# Pairing a minibinder with the strands of a bacterial aspartic protease

An exposed β-strand offers backbone groups that are already well served by water. To displace that water, a binder must line up its own backbone to replace the hydrogen bonds, while fitting its side chains to the oily and polar patches on either side. This is the problem posed by our target, a bacterial clan AA aspartic protease. All structures and binding outcomes here are computed, not measured.

Target sequence: MANKKANINLALDTGATATVISAKRLERLGYDLKNPEDEIYITTGSGLVFVPKVKIEKLTALGNTKENFLVVAHDLPPTVSVDGVLGLDFMRGHVLTVDFIQGFIELQ

Starting minibinder: RSYRLIFEKAEIDGEPWWILYEQIGDEIRELAAVPAGDDRFMDYIDADGDPMRVRRTADNVIIYSVTVER

This is the structural model for those sequences.
């Protein structure tokens, strides 16, 4: 029926192997977090937690679209101003340049 | 095609500003310009008419609007 689309704010994080998106945001888009494609294991301040991975039909960032892309669905603390992180899994197959002198980021 | 987000520091009428550009291949487009007073989001409208945000924090963390489609 209607296509669902949202723009979300992700921090670019080359220290993250996996892309993480707010579980609340994904639920609002209709993703079923009860029957995930996969689950992963993360360490939190309160211990070990298993979190779902969800397959995103289309994820567009930095002028590039990935289809059927698995992301970790996990909520961030309410004091954080981002909806997640864009990790190294998105960058695979590209050249990422971050130039702090000239002031740009580039994905090739 | 290469995709580049460019954060340019400029001075307009003696005041510091951040100007955000998008470069896709050889084409450059100005997306936003804000006073360089604090670390806040620069808001713009993309080619599809959707509201977008970009922020470069003092610690050089880039926060960027990403599109999720079902």
């Amino acid at each position: 029926m209607a296509n669902k689309k949202a723009n979300i704010n992700l921090a670019l994080d080359t220290g993250a192997t996996a892309t993480v998106i707010s579980a609340k945001r994904l639920e609002r888009l209709g993703y079923d977090l009860k029957n995930p494609e996969d689950e992963i294991y993360i360490t939190t301040g309160s211990g070990l937690v298993f979190v779902p991975k969800v397959k995103i039909e289309k994820l567009t960032a930095l002028g590039n679209t990935k289809e059927n892309f698995l992301v970790v669905a996990h909520d961030l603390p309410p004091t954080v101003s981002v909806d997640g992180v864009l990790g190294l899994d998105f960058m695979r197959g590209h050249v990422l340049t971050v130039d702090f002198i000239q002031g740009f980021i580039e994905l090739q | 095609r290469s995709y580049r987000l460019i954060f340019e520091k400029a001075e307009i009428d003696g005041e510091p500003w951040w100007i955000l550009y998008e470069q896709i291949g050889d084409e450059i487009r100005e997306l936003a310009a804000v006073p360089a007073g604090d670390d806040r989001f620069m808001d713009y409208i993309d080619a599809d008419g959707d509201p977008m945000r970009v922020r470069r924090t003092a610690d050089n963390v880039i926060i960027y609007s990403v599109t999720v489609e079902r």

In the starting model, the binder's last strand, around residues 62 to 69, hydrogen-bonds to the target backbone from Ala6 to Leu12 and at Lys58 and Thr60. Its first strand pairs with target Gly103, Ile105 and Leu107. Each trial makes substitutions in the running best binder, initially this design, and is compared with it.

## The last strand and its neighbor

What does Arg53→Ser/Arg55→Ser/Ile62→Val/Tyr64→Arg do? It ranks worse. Originally, binder Arg55 hydrogen-bonds to target Ser81, binder Ile62 touches target Ile105, and binder Tyr64 rests against target Ala61 and Leu62. The variant cannot be placed reliably, so its contacts are unknown. Bringing a charge to that nonpolar patch may be costly, but any of the substitutions could contribute.

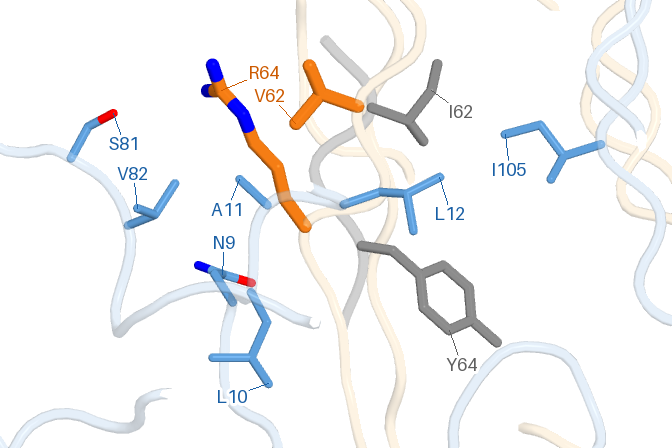
Tyr64→Arg/Ile62→Val, with old side chains gray, new ones orange, and target residues including Leu10, Leu12 and Ile105 blue. These views use one predicted model apiece and draw its polar contacts as dashes; the discussion ignores those that don't recur across predictions.

How does the binder's tip respond to Val68→Tyr/Arg70→Trp? The design ranks worse. Binder Tyr68 keeps valine's backbone bond and contact with target Ile56, but trades target Ile8 and Leu29 for Tyr31. Binder Trp70 merely touches target Lys4, losing arginine's hydrogen bonds and its salt bridge to target Glu57. The rings seem to fit this site poorly, though their effects cannot be separated.

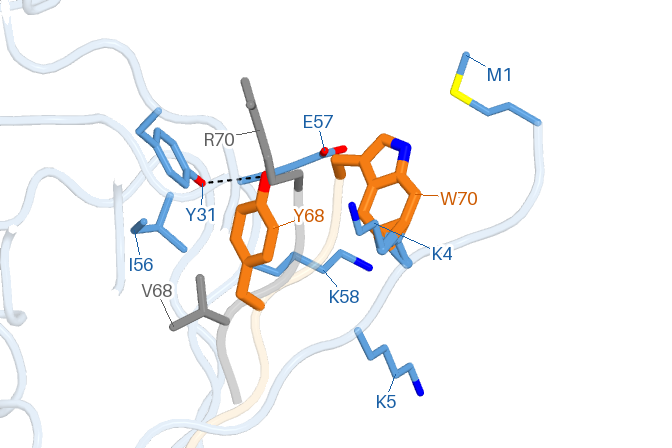
Val68→Tyr/Arg70→Trp beside target Lys4, Tyr31, Ile56 and Glu57.

What comes of removing a methyl group with Thr67→Ser? The result ranks worse. Serine retains the backbone bond to target Thr60 but loses threonine's contact with target Lys5 and hydrogen bond to target Asn7. Binder Arg70 also lets go of target Leu29. Threonine's branching favors strands and may help hold this stretch in position.

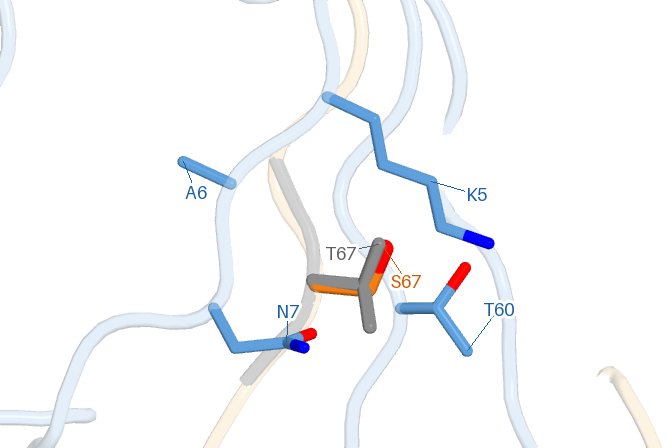
Thr67→Ser among target Lys5, Ala6, Asn7 and Thr60.

## The first strand and its leading loop

How does a flexible chain compare with a ring in Phe7→Met? Methionine ranks worse. The backbone bond to target Gly103 survives, but binder Leu5 no longer touches target Ile105. The ring may help organize the packing around it.

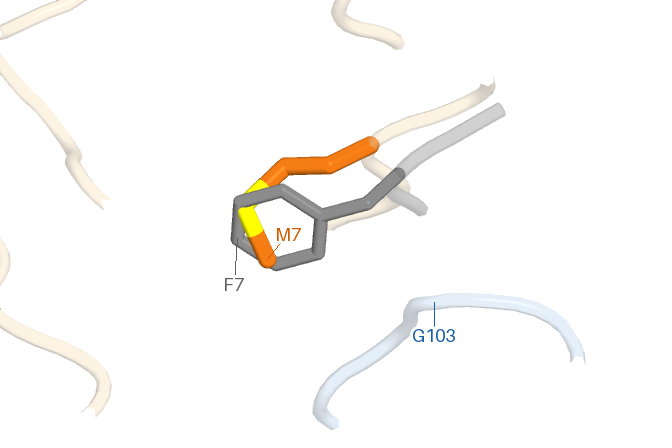
Phe7→Met beside target Gly103.

And what of Ser2→His? This substitution also ranks worse. Histidine keeps serine's contact with target Glu106 and adds a hydrogen bond to it, while binder Arg70 gains packing against target Gly30. These gains do not explain the result: an added hydrogen bond need not improve predicted binding.

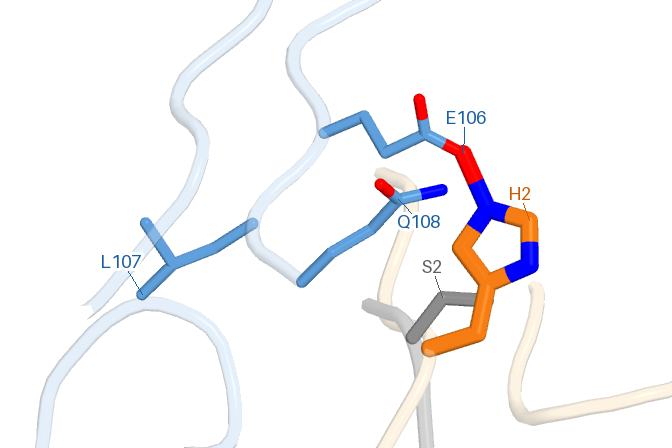
Ser2→His alongside target Glu106, Leu107 and Gln108.

## The central strands and the fold behind them

What happens with Arg55→Pro? It ranks worse. Arginine's hydrogen bond to target Ser81 is one that proline's side chain cannot make, and the variant's position on the target is uncertain. Proline also lacks a backbone NH, so it may disturb the binder's fifth strand, where it sits.

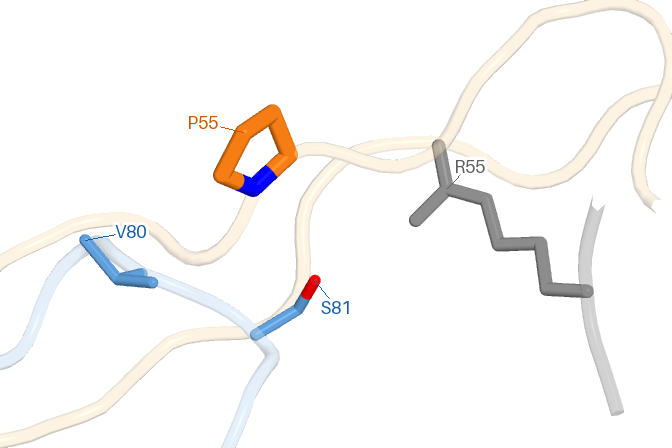
Arg55→Pro, overlaid on the earlier design's pose, near target Val80 and Ser81.

Where does Tyr64→Leu/Ser65→Thr leave the design? It ranks far better and becomes the running best. Binder Leu64 keeps the backbone bond to target Leu10 and contact with target Leu62, giving up target Ala61. Binder Thr65 preserves the hydrogen bond to target Asn9 and adds contact with target Asn7. Elsewhere, binder Ile62 settles against target Leu12, and binder Arg56 bonds to the backbone of target Phe100. A smaller nonpolar side chain beside a strand-favoring threonine plausibly seats the strand better, but neither earns the credit alone.

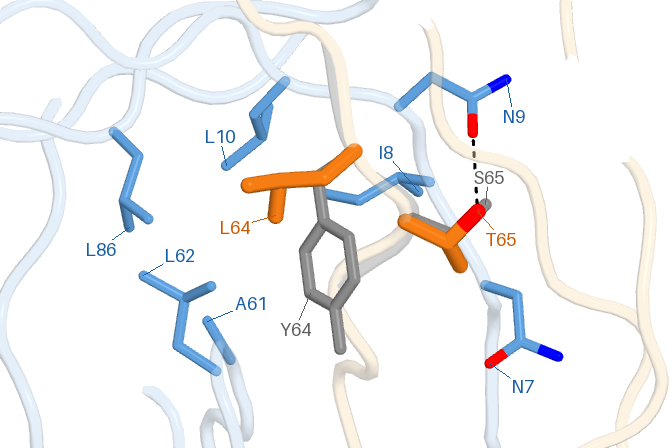
Tyr64→Leu/Ser65→Thr with target Asn7, Asn9, Leu10 and Leu62.

What is the effect of removing a fifth-strand charge with Arg53→Met? The variant ranks far worse. Both side chains lie against target Asn9, so the contacts leave this large drop unexplained.

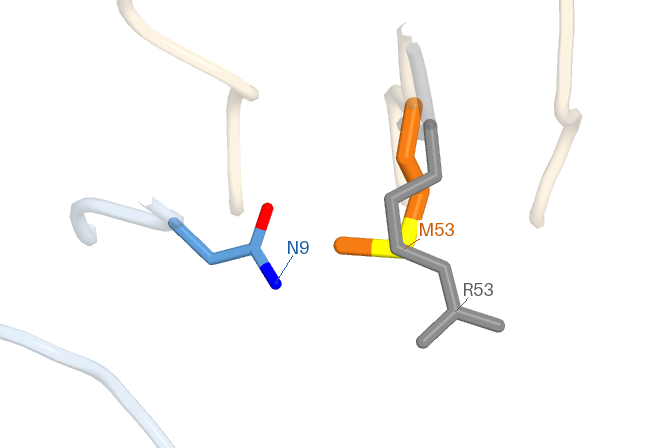
Arg53→Met next to target Asn9.

How does Tyr3→Phe/Arg56→Ser/Leu64→Tyr/Val68→Trp fare? It ranks far worse, and no dependable complex emerges. In the running best, binder Tyr3 and Leu64 touch target Leu62, binder Arg56 bonds to target Phe100, and binder Val68 nestles among target Ile8, Leu29 and Ile56. Serine may be too short for that bond and tryptophan too large for that pocket, while restoring tyrosine may undo some of the earlier gain.

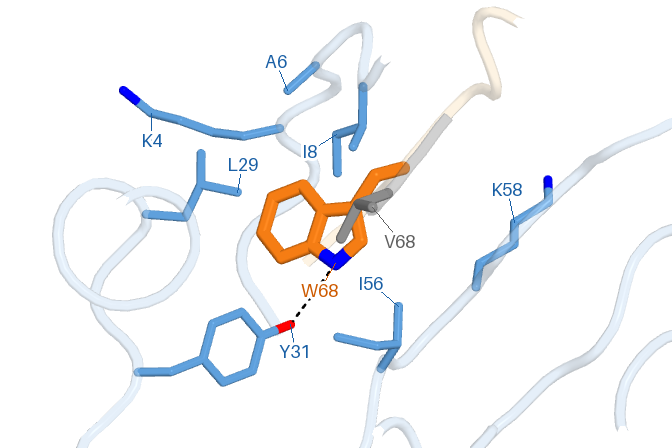
Val68→Trp amid target Ile8, Leu29, Tyr31 and Ile56.

What follows from Met42→Phe, in the fourth strand? The design ranks better and is carried forward as the running best. Neither side chain touches the target consistently. Binder Val66 gains contact with target Ile8, while binder Ser2, Ile6 and Ile63 lose contacts with target Gln108, Phe104 and Ala11, respectively. The benefit may be indirect, through the binder's own fold.

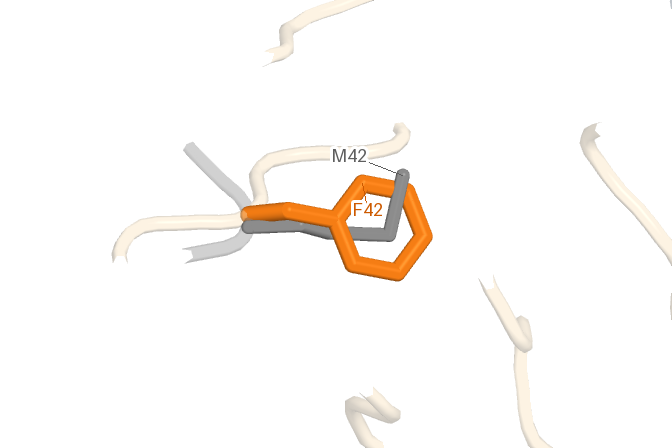
Met42→Phe, with no target residue near enough to draw.

With binder Phe42 in place, how does Arg53→Met rank? About the same as the running best, which is retained. Methionine again keeps arginine's contact with target Asn9, and binder Ile63 regains target Ala11. The earlier penalty is absent, suggesting that a substitution's cost depends on the rest of the binder.

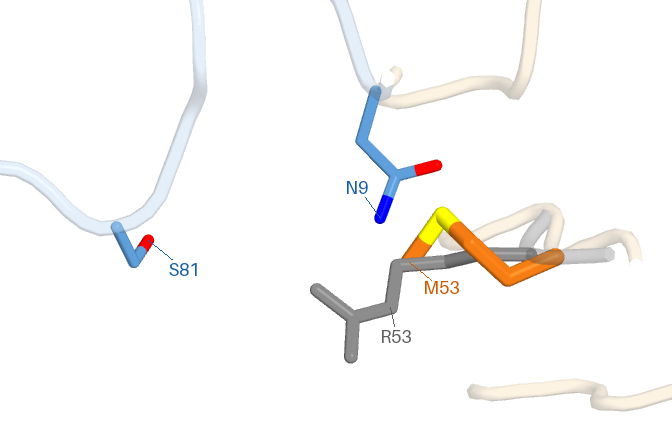
Arg53→Met near target Asn9 and Ser81.

## The pocket and nonpolar patches along the last strand

What difference does an extra carbon make in Val68→Ile? The ranking is essentially unchanged, and valine stays. Both residues bond to the backbone of target Ala6 and touch target Ile8, Leu29 and Ile56, although binder Val66 loses its side-chain contact with target Ile8. The pocket appears to accept either branched aliphatic residue.

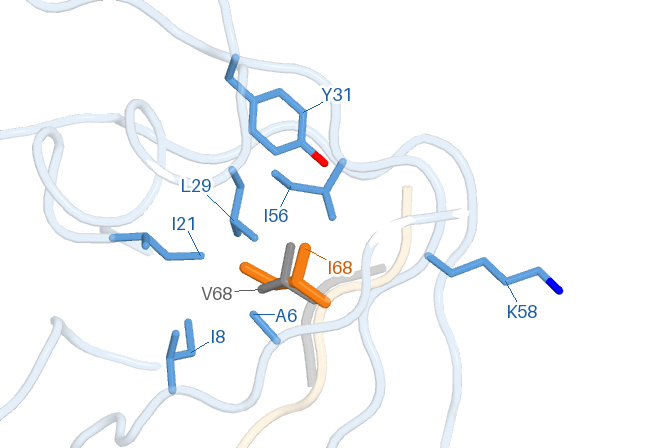
Val68→Ile among target Ala6, Ile8, Leu29 and Ile56.

What about Leu5→Phe/Ile63→Glu/Val68→Tyr/Glu69→Asp? Together they rank far worse. Binder Phe5 adds contact with target Leu62, but binder Glu63 puts a charge where isoleucine met nonpolar target Val82. Binder Tyr68 gains target Ala6 and Tyr31 as packing partners while again losing target Ile8, and the shorter binder Asp69 no longer reaches target Lys5. The backbone bonds at these positions persist, which points toward side-chain fit without identifying one cause.

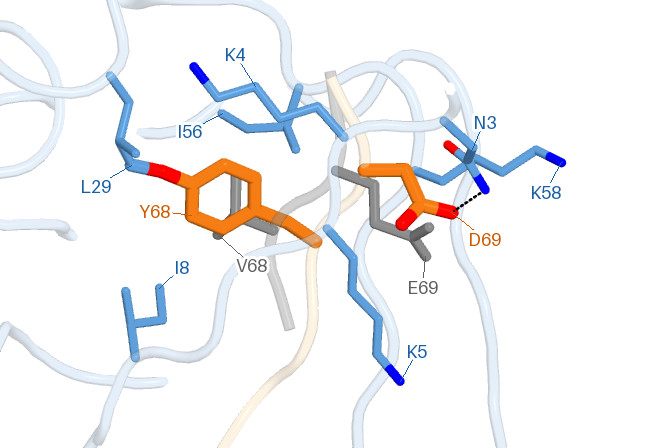
Val68→Tyr/Glu69→Asp with target Lys5, Ile8, Leu29 and Lys58.

How does the design take Phe7→Met/Asp48→Leu/Arg56→Gln/Val68→Phe? It ranks far worse, with no trustworthy placement on the target. Beforehand, binder Phe7 leans on target Gly103 and Ile105, binder Asp48 grazes target Lys5, and binder Arg56 engages target Phe100. Methionine at binder position 7 has already ranked worse alone, and a ring may crowd the valine's pocket, but their shares here are unknown.

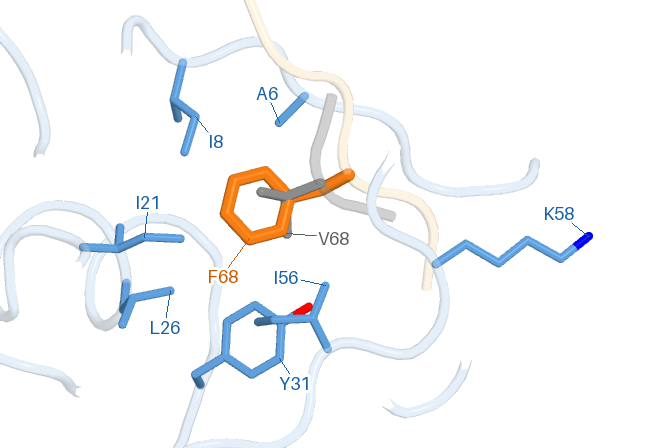
Val68→Phe near target Ile8, Ile21, Tyr31 and Ile56.

What does Arg1→Tyr/Leu64→Arg bring? This pair ranks far worse and leaves the binding geometry unresolved. In the running best, binder Arg1 only brushes target Leu107, whereas binder Leu64 sits against target Leu62. Both variants with arginine at binder position 64 lose a reliable placement, suggesting that charge suits this spot poorly, though neither tests it alone.

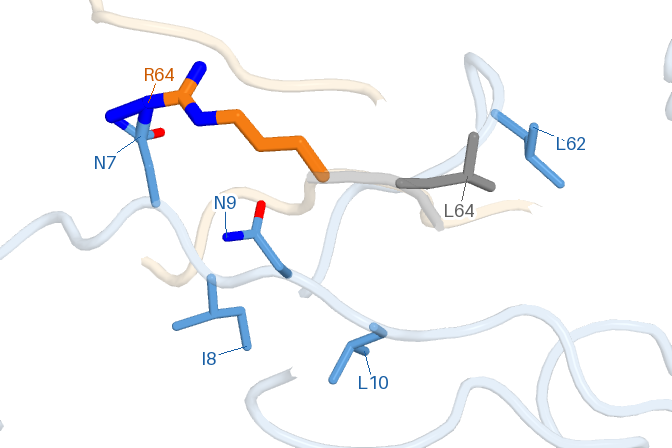
Leu64→Arg beside target Asn9, Leu10 and Leu62.

## The flanks of the paired strands

Which way does Asp50→Asn/Asn60→Phe move the design? It ranks worse. Binder Asn50 replaces a salt bridge to target Lys5 with a hydrogen bond and loses contact with target Asn7. Binder Phe60 keeps target Phe100 and adds target Val98, but among other shifts, binder Phe7 loses its packing against target Gly103 and Ile105. The lost charge pair or the rearrangement may outweigh the new nonpolar contacts.

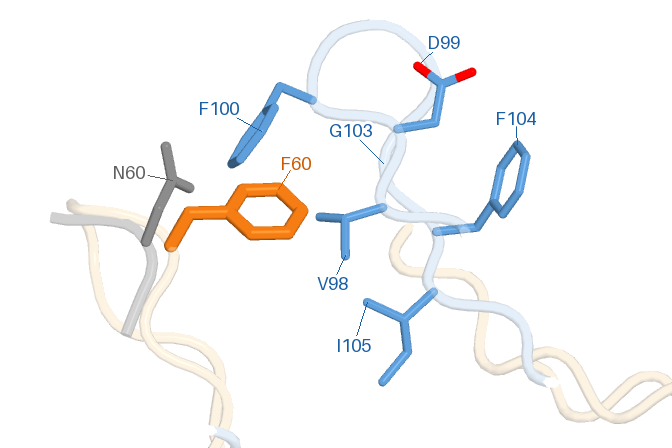
Asn60→Phe with target Val98, Phe100, Gly103 and Ile105.

How does Trp18→Tyr/Gly37→Ser/Ile45→Thr/Arg53→Met compare? It ranks better and takes over as the running best. Binder positions 18, 37 and 45 make no lasting target contact before or after, and binder Met53 touches target Asn9 as arginine does. Elsewhere, binder Asp46 and Asp48 gain salt bridges to target Lys5, and Asp46 also hydrogen-bonds to target Asn7. A shift within the binder may present these carboxylates better, but no single substitution can be credited.

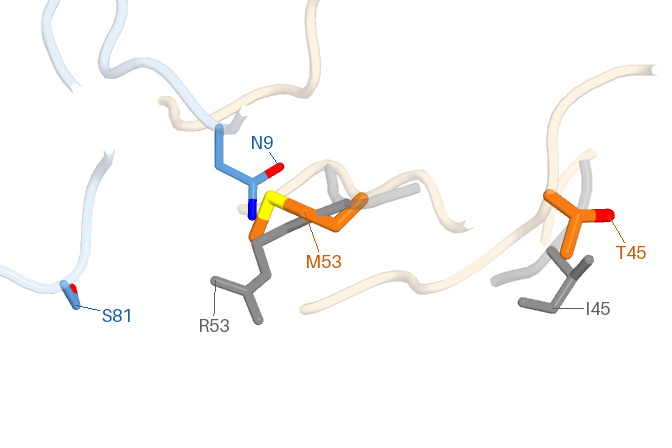
Arg53→Met/Ile45→Thr with target Asn9 and Ser81.

## The interface as a whole

That design is the overall best and ranks far better than the start, with a confidently predicted interface. It carries Trp18→Tyr/Gly37→Ser/Met42→Phe/Ile45→Thr/Arg53→Met/Tyr64→Leu/Ser65→Thr.

Final sequence: RSYRLIFEKAEIDGEPWYILYEQIGDEIRELAAVPASDDRFFDYTDADGDPMMVRRTADNVIILTVTVER

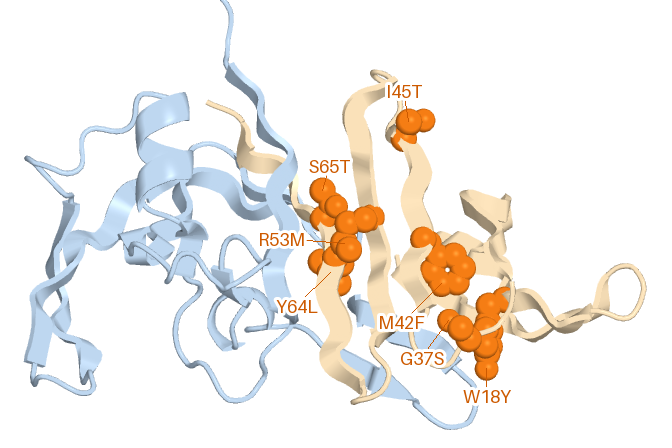
The final complex, with the target pale blue, the binder pale orange, and side chains that differ from the start as orange spheres.

The predictions favor a binder whose last strand pairs with the target backbone and presents a row of aliphatic side chains. Binder Ile62 meets target Leu12, Phe100 and Ile105; binder Leu64 meets target Leu62; and binder Val66 meets target Ile8, Leu10, Leu59 and Ala61. Valine or isoleucine at binder position 68 suits the pocket of target Ile8, Leu29 and Ile56. On the strand's other face, threonines at 65 and 67 combine branching with hydrogen bonds to target Asn9 and Asn7.

Around this core, the favored binder keeps its first strand paired, with phenylalanine at 7. Its arginines at 56 and 70 reach the target backbone, and its aspartates at 46, 48 and 50 gather around target Lys5. Away from the interface, the predictions prefer phenylalanine to methionine at binder position 42.

In the binder, they disfavor histidine at 2, methionine at 7, proline at 55 and serine at 67, each tested alone, while methionine at 53 depends on its background. On the less direct evidence of combined substitutions, they also argue against arginine at 64 and aromatic rings at 68.